The target is a GrpB family protein from Bacteroidota.

Target sequence: MIEIVAYNALWAKDFLQQKEKIQNALEGNALAVHHIGSTSVPHLAAKNIIDIQVTVAEFTNEIERGLNRIGYKRLHHILSDHRPQGYDHLSEKQLSKWFFISNEPAVNLHVRLQHSFNQRYALLCRDYLRAHPYAAKAYEEIKKQLAKHFQNDIDAYYDIKDPVFDVIMSGAELWSEKVGWKPQMAE

Starting minibinder: EKFDLEEVEKFEGNPEELIEYLRKNLEYFDIEDLREILERFGDNEEVREVLEELIITYRDQLRSF

Here is the predicted structure of the unmutated complex.
Amino acid sequence: MIEIVAYNALWAKDFLQQKEKIQNALEGNALAVHHIGSTSVPHLAAKNIIDIQVTVAEFTNEIERGLNRIGYKRLHHILSDHRPQGYDHLSEKQLSKWFFISNEPAVNLHVRLQHSFNQRYALLCRDYLRAHPYAAKAYEEIKKQLAKHFQNDIDAYYDIKDPVFDVIMSGAELWSEKVGWKPQMAE
Amino acid sequence: EKFDLEEVEKFEGNPEELIEYLRKNLEYFDIEDLREILERFGDNEEVREVLEELIITYRDQLRSF
Repeated sequence: MIEIVAYNALWAKDFLQQKEKIQNALEGNALAVHHIGSTSVPHLAAKNIIDIQVTVAEFTNEIERGLNRIGYKRLHHILSDHRPQGYDHLSEKQLSKWFFISNEPAVNLHVRLQHSFNQRYALLCRDYLRAHPYAAKAYEEIKKQLAKHFQNDIDAYYDIKDPVFDVIMSGAELWSEKVGWKPQMAE
Repeated sequence: EKFDLEEVEKFEGNPEELIEYLRKNLEYFDIEDLREILERFGDNEEVREVLEELIITYRDQLRSF
């Protein structure tokens, strides 16, 4: 069952604790560690799962071993992000990722390549929603209604939520061009 | 690639052992594996909850940017 909970200010604190552990375990292999996803947007209700992005220069076994040492497990069948509609031209490398989970706290950890489309896209989504509270609120309401109306149908929830996200990101891309938005590698 | 459904049939009637097996081996299941196990063993509430949590994780990450 999918539960959407009120924004929890402890999510930012939990992220910072995990960031420190990740940086210590990966050292120079972690070029950046960012809080992403809905829990990174203040005042936005979300599932109680923290999304973290680790930016790397390349995928190596050293990265997997380091994350394993601090309690993250890699889901080996997950090798890429979804390709948004209108982006058929992107190479597979532009969408490649390694994906890890942990349970205490619940974390979805995405390892993505620097300069890749998907690494930029996740940060753009976060920054767009942070800057556009009405878009964030509409997205929140859609997720709440999906969870309410499809309580026991996980696929219905995601089959509908996922295209809504693509609609939001069409607006985010236009915004990024208008304001000259660029991802910050150091953060 | 594909897990062997026969491996999980050993746990029929033993939901706690099945849950332990799933958590120890979660790295190697794809979403279709999880759906097959859910169909077979999902009548047990604890097993259903673990499998649904894993399926949610798989689906959630597709657009988690």

All structures and binding effects here are computed predictions, not experimental findings.

The first variant puts threonine in place of the binder's Leu62 and glycine in place of Ser64. Leu62 shares a backbone hydrogen bond with target His82, while Ser64 only grazes the target. Think of the pair as a predicted upgrade to binding. Thr62 keeps the bond and also rests against His82, and the Gly64 backbone bonds to target Arg112, perhaps because glycine bends so freely. This variant becomes the working design.

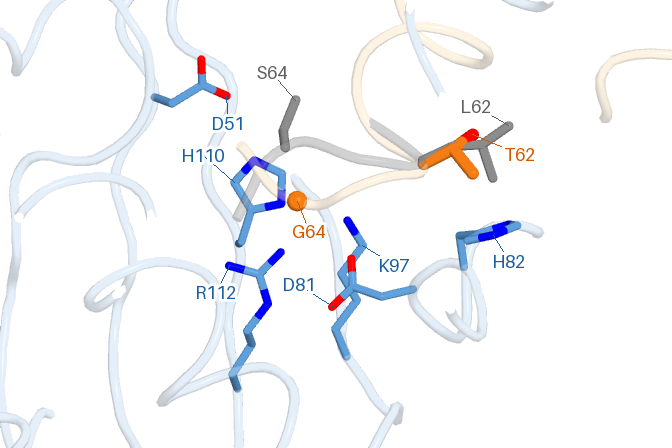
Thr62 and Gly64 near target His82 and Arg112, with old side chains gray, new ones orange and target residues blue. Dashes in these pictures mark polar contacts in a single prediction; the description keeps to bonds found in a majority of the models.

Glutamine in place of Glu27 comes with alanine in place of Gln61. Glu27 lies against target Lys73 and Arg74, near the like-charged Glu64; Gln61 touches target Ile78 and Phe99 and bonds to Lys97. This variant is predicted to engage the target about as strongly as the working design, which stands. Gln27 removes the charge conflict and adds a bond to target His76, while Ala61 loses the side-chain bond to Lys97, so small effects may cancel.

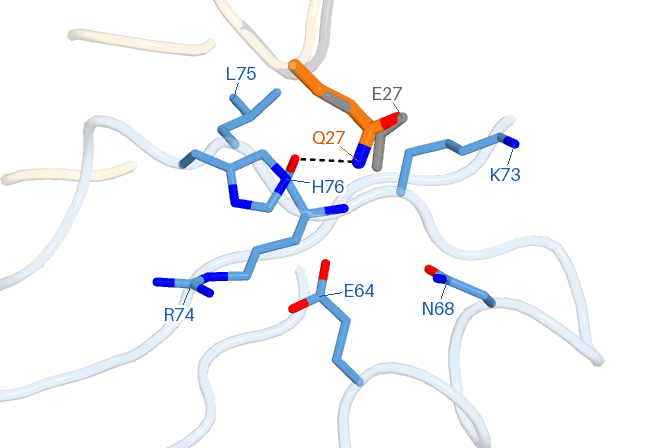
Glutamine in place of Glu27, near target Glu64, Lys73 and His76.

Glutamate takes the place of Arg63, and asparagine that of Gly64. Arg63 contacts target His82, Asp162 and Phe165 and forms a salt bridge with Asp166; Gly64 bonds to target Arg112. Here the modelled bond with the target is weaker than in the working design. Asn64 bonds to target His110 instead, and Glu63 loses the arginine's contacts, plausibly repelled by the aspartates.

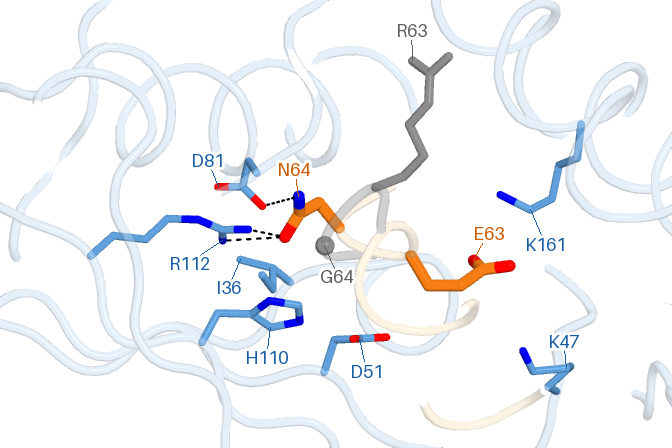
Glu63 and Asn64 near target His110 and Lys161, with the old binder laid onto the new pose.

Leucine in place of Arg59 accompanies tyrosine in place of Thr62. Arg59 forms salt bridges with target Asp155, Asp159 and Asp162, and Thr62 holds target His82. Think of this as a downgrade to predicted binding. Leu59 keeps only the packing against target Tyr158, and Tyr62, perhaps too bulky, lets go of His82. Either loss could contribute.

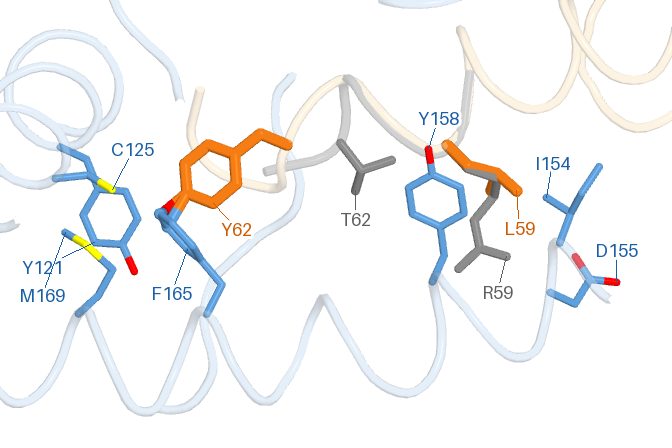
Leu59 and Tyr62 with target Asp155, Tyr158 and Phe165.

Alanine in place of Tyr28 is paired with lysine in place of Glu52. Tyr28 leans on target His76 and bonds through its backbone to His77; Glu52 touches target Ile154. The variant is expected to engage the target less strongly than the working design. Lys52 keeps Ile154 and adds target Met1, but Ala28 scarcely reaches the target, which casts suspicion on the missing ring.

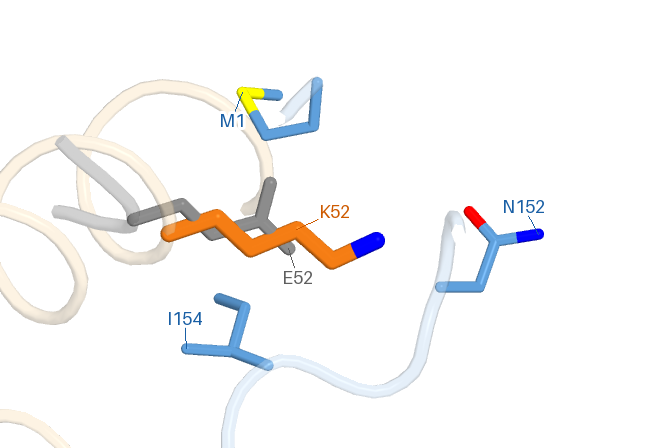
Lysine in place of Glu52, beside target Met1 and Ile154.

Alanine replaces Arg23, whose backbone bonds to target Lys73, and methionine replaces Gln61, beside target Ile78, Lys97 and Phe99. Computed binding is far weaker than in the working design. Ala23 keeps its bond, but Met61 lacks the side-chain bond to Lys97, and binder Gly64 releases target Arg112. These modest changes do not readily explain so large a drop.

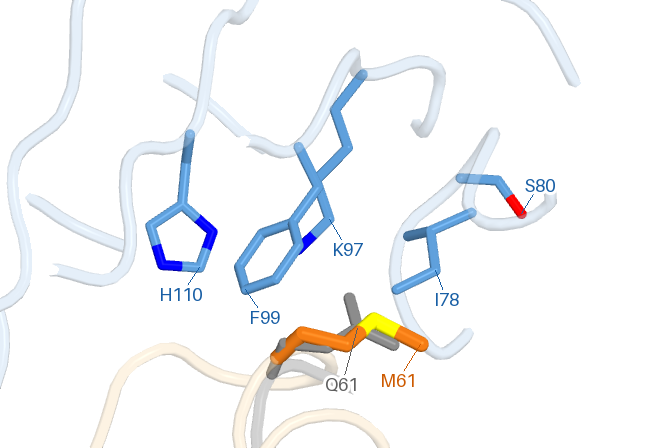
Methionine in place of Gln61, among target Ile78, Lys97 and Phe99.

Arginine in place of Tyr58 comes with methionine in place of Phe65. Tyr58 covers target Leu75 and Ile78; Phe65 nestles among target Gly37, Ser38, Cys125, Arg126, Leu129 and Phe165. Think of the combination as a predicted downgrade. Met65 finds partly different packing and a backbone bond to Ser38. Arg58 hardly meets Leu75 and Ile78, whose nonpolar surface probably suits a charged group poorly.

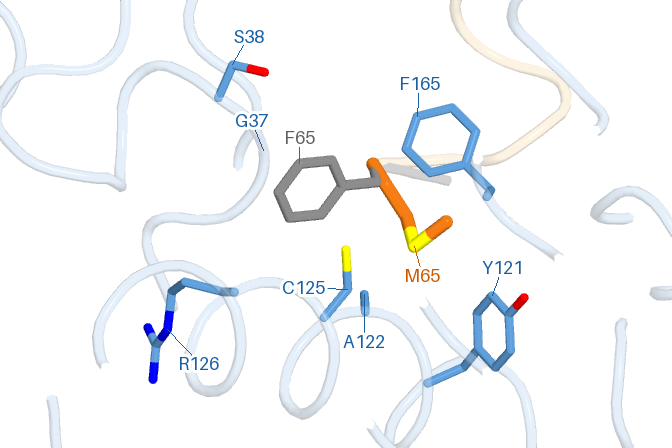
Methionine in place of Phe65, near target Ser38, Cys125 and Phe165.

Arginine in place of Gln61 and histidine in place of Phe65 alter the residues that touch target Phe99 and the pocket around Cys125, respectively. In the model, this variant engages the target far less strongly than the working design. Arg61 loses Phe99 and the side-chain bond to target Lys97, and His65 retains only target Phe165. Crowding at position 61 may compound the lost packing.

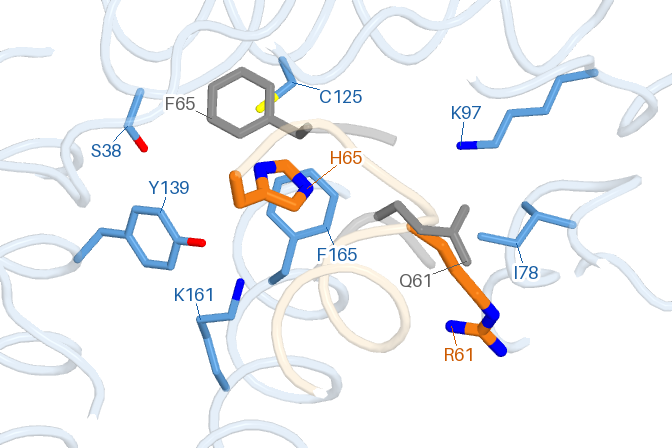
Arg61 and His65 with target Ile78, Lys97 and Phe165.

Glutamine goes in place of both Tyr28, which lies on target His76, and Arg59, which pairs with the target's aspartates. The predicted bond with the target is far weaker than in the working design. Gln28 keeps only its backbone bond to target His77, and Gln59 trades its salt bridges for a hydrogen bond to target Asp155. Losses on separate patches may add up.

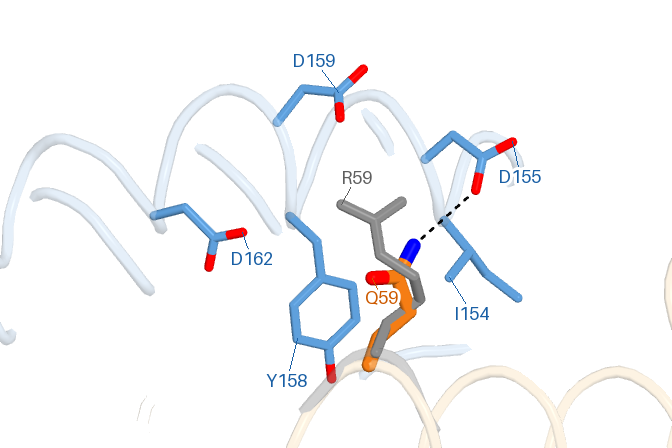
Glutamine in place of Arg59, facing target Asp155, Asp159 and Asp162.

Serine returns in place of Gly64, the partner of target Arg112, with tyrosine in place of Phe65 in the target's Cys125 pocket. Think of these mutations as roughly neutral for predicted binding; neither is kept. Ser64 bonds to target His110, while Tyr65 bonds to the backbone of target His82 and touches Tyr121, Ala122, Cys125 and Phe165. The new contacts seem to offset those lost.

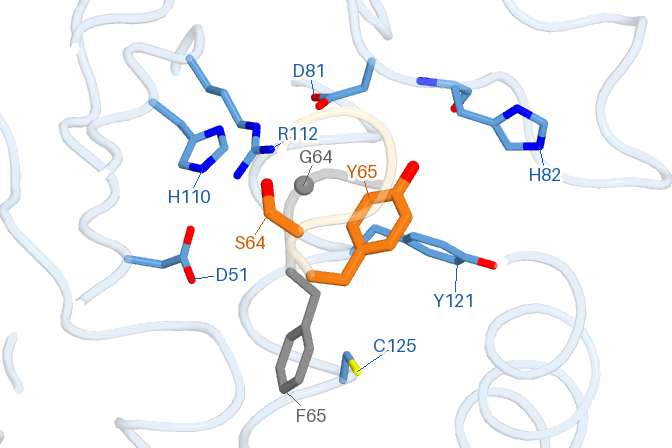
Ser64 and Tyr65 near target His82, His110 and Tyr121.

Isoleucine in place of Glu52, next to target Ile154, is joined by glutamine in place of Tyr58, over target Leu75 and Ile78. This variant is predicted to engage the target far less strongly than the working design. Ile52 adds contact with target Asn152, while Gln58 turns to bond with target His77. Uncovering the nonpolar patch is a likely cost.

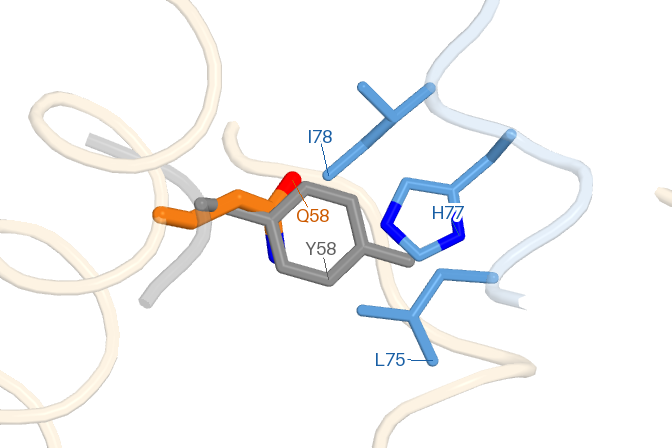
Glutamine in place of Tyr58, by target Leu75, His77 and Ile78.

Lysine replaces Arg63, which links target His82, Asp162 and Asp166, and histidine replaces Phe65 in the target's Cys125 pocket. Modelled binding is weaker than in the working design. His65 touches only target Gly37 and Phe165. Lys63 loses the hydrogen bonds and salt bridge, suggesting that charge alone cannot stand in for arginine's broad guanidinium group.

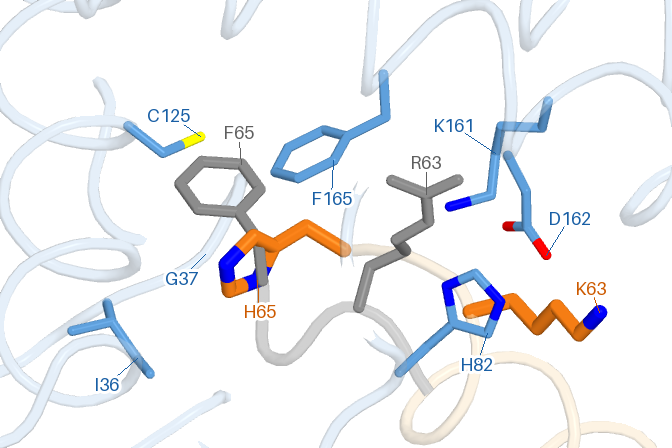
Lys63 and His65 with target His82, Asp162 and Phe165.

Serine in place of Phe29 accompanies methionine in place of Ile55. Phe29 merely brushes target His77, whereas Ile55 sits against target Ile154. Think of the pair as an expected downgrade to binding. Ser29 stays peripheral, and Met55 largely slips off Ile154. The branched isoleucine may fit better, or Phe29 may support the binder's own fold.

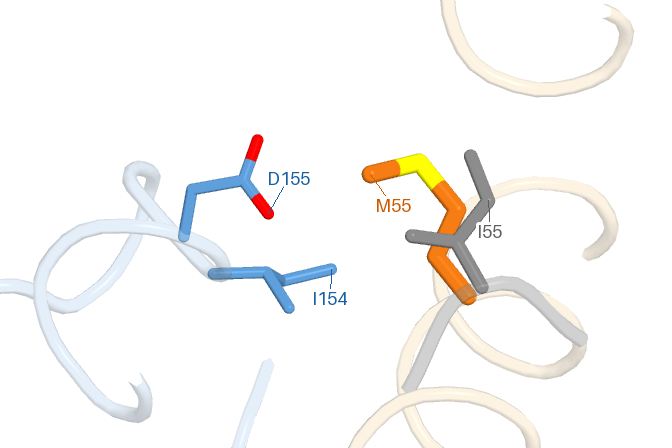
Methionine in place of Ile55, near target Ile154 and Asp155.

Serine in place of Glu27 comes with leucine in place of Tyr58. Glu27 holds target Lys73, Arg74 and His76, and Tyr58 spans target Leu75 and Ile78. The variant is computed to engage the target less strongly than the working design. Ser27 makes only a backbone bond to target His77, and Leu58 reaches only Ile78, so both may be too short for this loop.

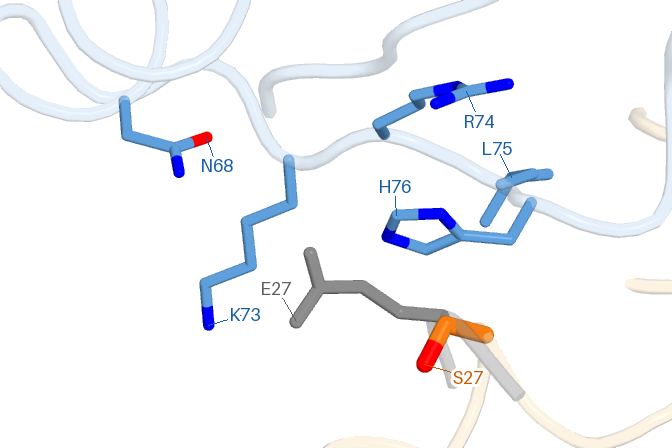
Serine in place of Glu27, beside target Lys73, Arg74 and His76.

Serine goes in place of Asp30, which touches target His77, and alanine in place of Gln61, which contacts target Ile78, Lys97 and Phe99. The predicted bond with the target is stronger than in the working design, and both mutations are carried forward. Both residues keep their packing, Ala61 retains the backbone bond to Lys97, and binder Arg63 gains a bond to target Tyr121. Shedding a negative charge may help, since Ala61 with Gln27 is neutral, but neither mutation is tested alone.

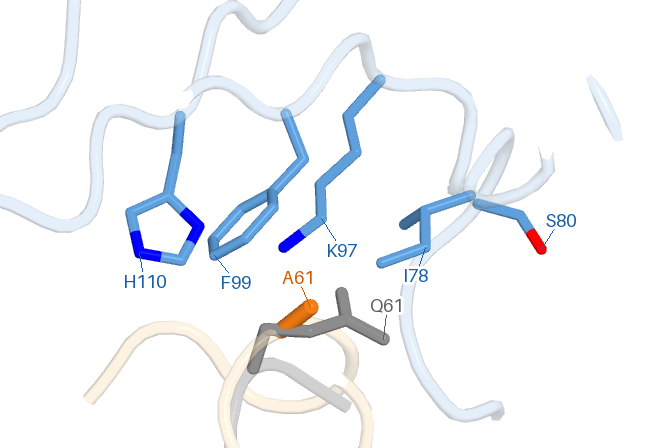
Alanine in place of Gln61, among target Ile78, Lys97 and Phe99.

Leucine in place of Arg59, the partner of the target's aspartates, now comes with serine in place of Phe65, from the target's Cys125 pocket. Think of this as about neutral for predicted binding, leaving the working design unchanged. The salt bridges and pocket contacts vanish, while the Ser65 backbone bonds to target Tyr157 and binder Arg63 gains target Tyr158. A shifted pose may compensate.

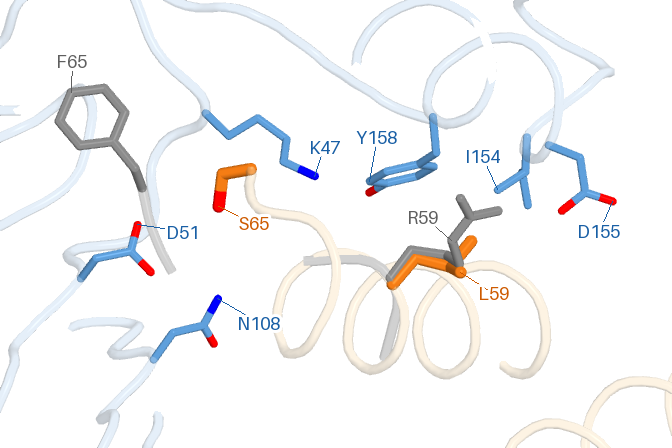
Leu59 and Ser65 near target Lys47, Ile154 and Tyr158, with the old binder laid onto the new pose.

Tyrosine replaces Ile56, which touches target Ile2 and Ile154, and phenylalanine replaces Ala61, against target Ile78 and Phe99. This variant is predicted to engage the target far less strongly than the working design. Tyr56 adds target Lys47 and Tyr158, and Phe61 keeps alanine's partners, but binder Ile55 loses Ile154. The contacts explain little, though the larger rings may displace the helix.

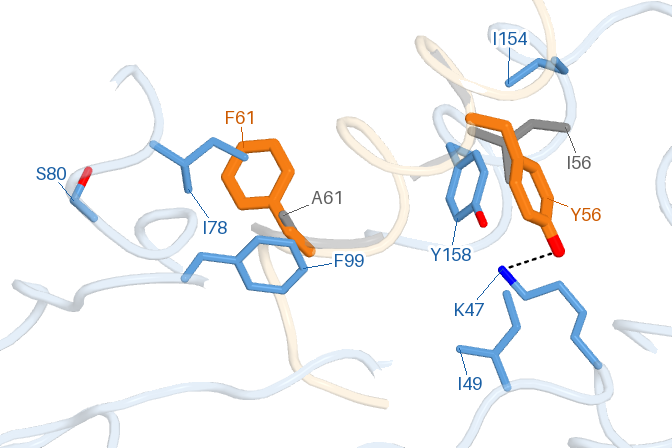
Tyr56 and Phe61 with target Lys47, Ile78, Phe99 and Tyr158.

Valine in place of Tyr58, over target Leu75 and Ile78, is combined with histidine in place of Arg63, which bonds to target His82, Tyr121 and Asp166. Computed binding is weaker than in the working design. Val58 only skims its patch, and His63 keeps its packing but loses those bonds. Both probably lack reach.

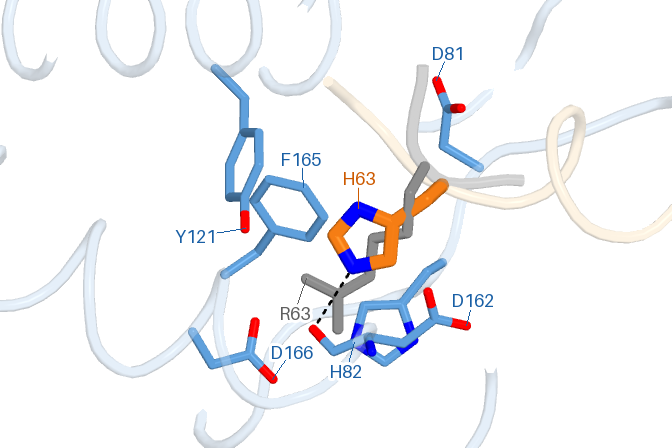
Histidine in place of Arg63, near target His82, Tyr121 and Asp166.

The best design overall carries Ser30, Ala61, Thr62 and Gly64. Its interface is modelled with confidence, and it is predicted to bind more strongly than the starting design.

Final sequence: EKFDLEEVEKFEGNPEELIEYLRKNLEYFSIEDLREILERFGDNEEVREVLEELIITYRDATRGF

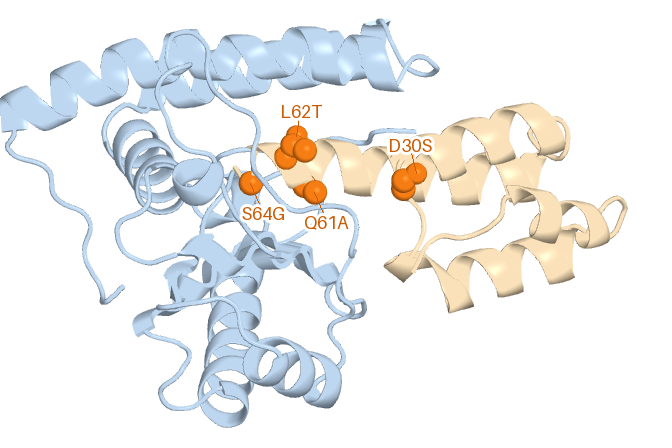
The final complex, with the target pale blue, the binder pale orange and the mutated side chains as orange spheres.

Because the mutations come in pairs, the preferences of single positions are inferences. The predictions favor a binder with arginine at 63, reaching target His82, Asp162 and Asp166, and tyrosines at 58 and 28, covering the target loop from Leu75 to Ile78. Every variant that replaces one of these fares worse. They also favor keeping isoleucines at 55 and 56 against target Ile154, serine at 30, and compact residues toward the tail: alanine at 61, threonine at 62 and glycine at 64.

The binder's Arg59 suits the target's aspartates and Phe65 its Cys125 pocket, though a shifted pose can do without both. The changes to avoid, by these predictions, are methionine, arginine or phenylalanine at 61, removal of the ring at 28 or 58, and a shorter or acidic side chain at 63.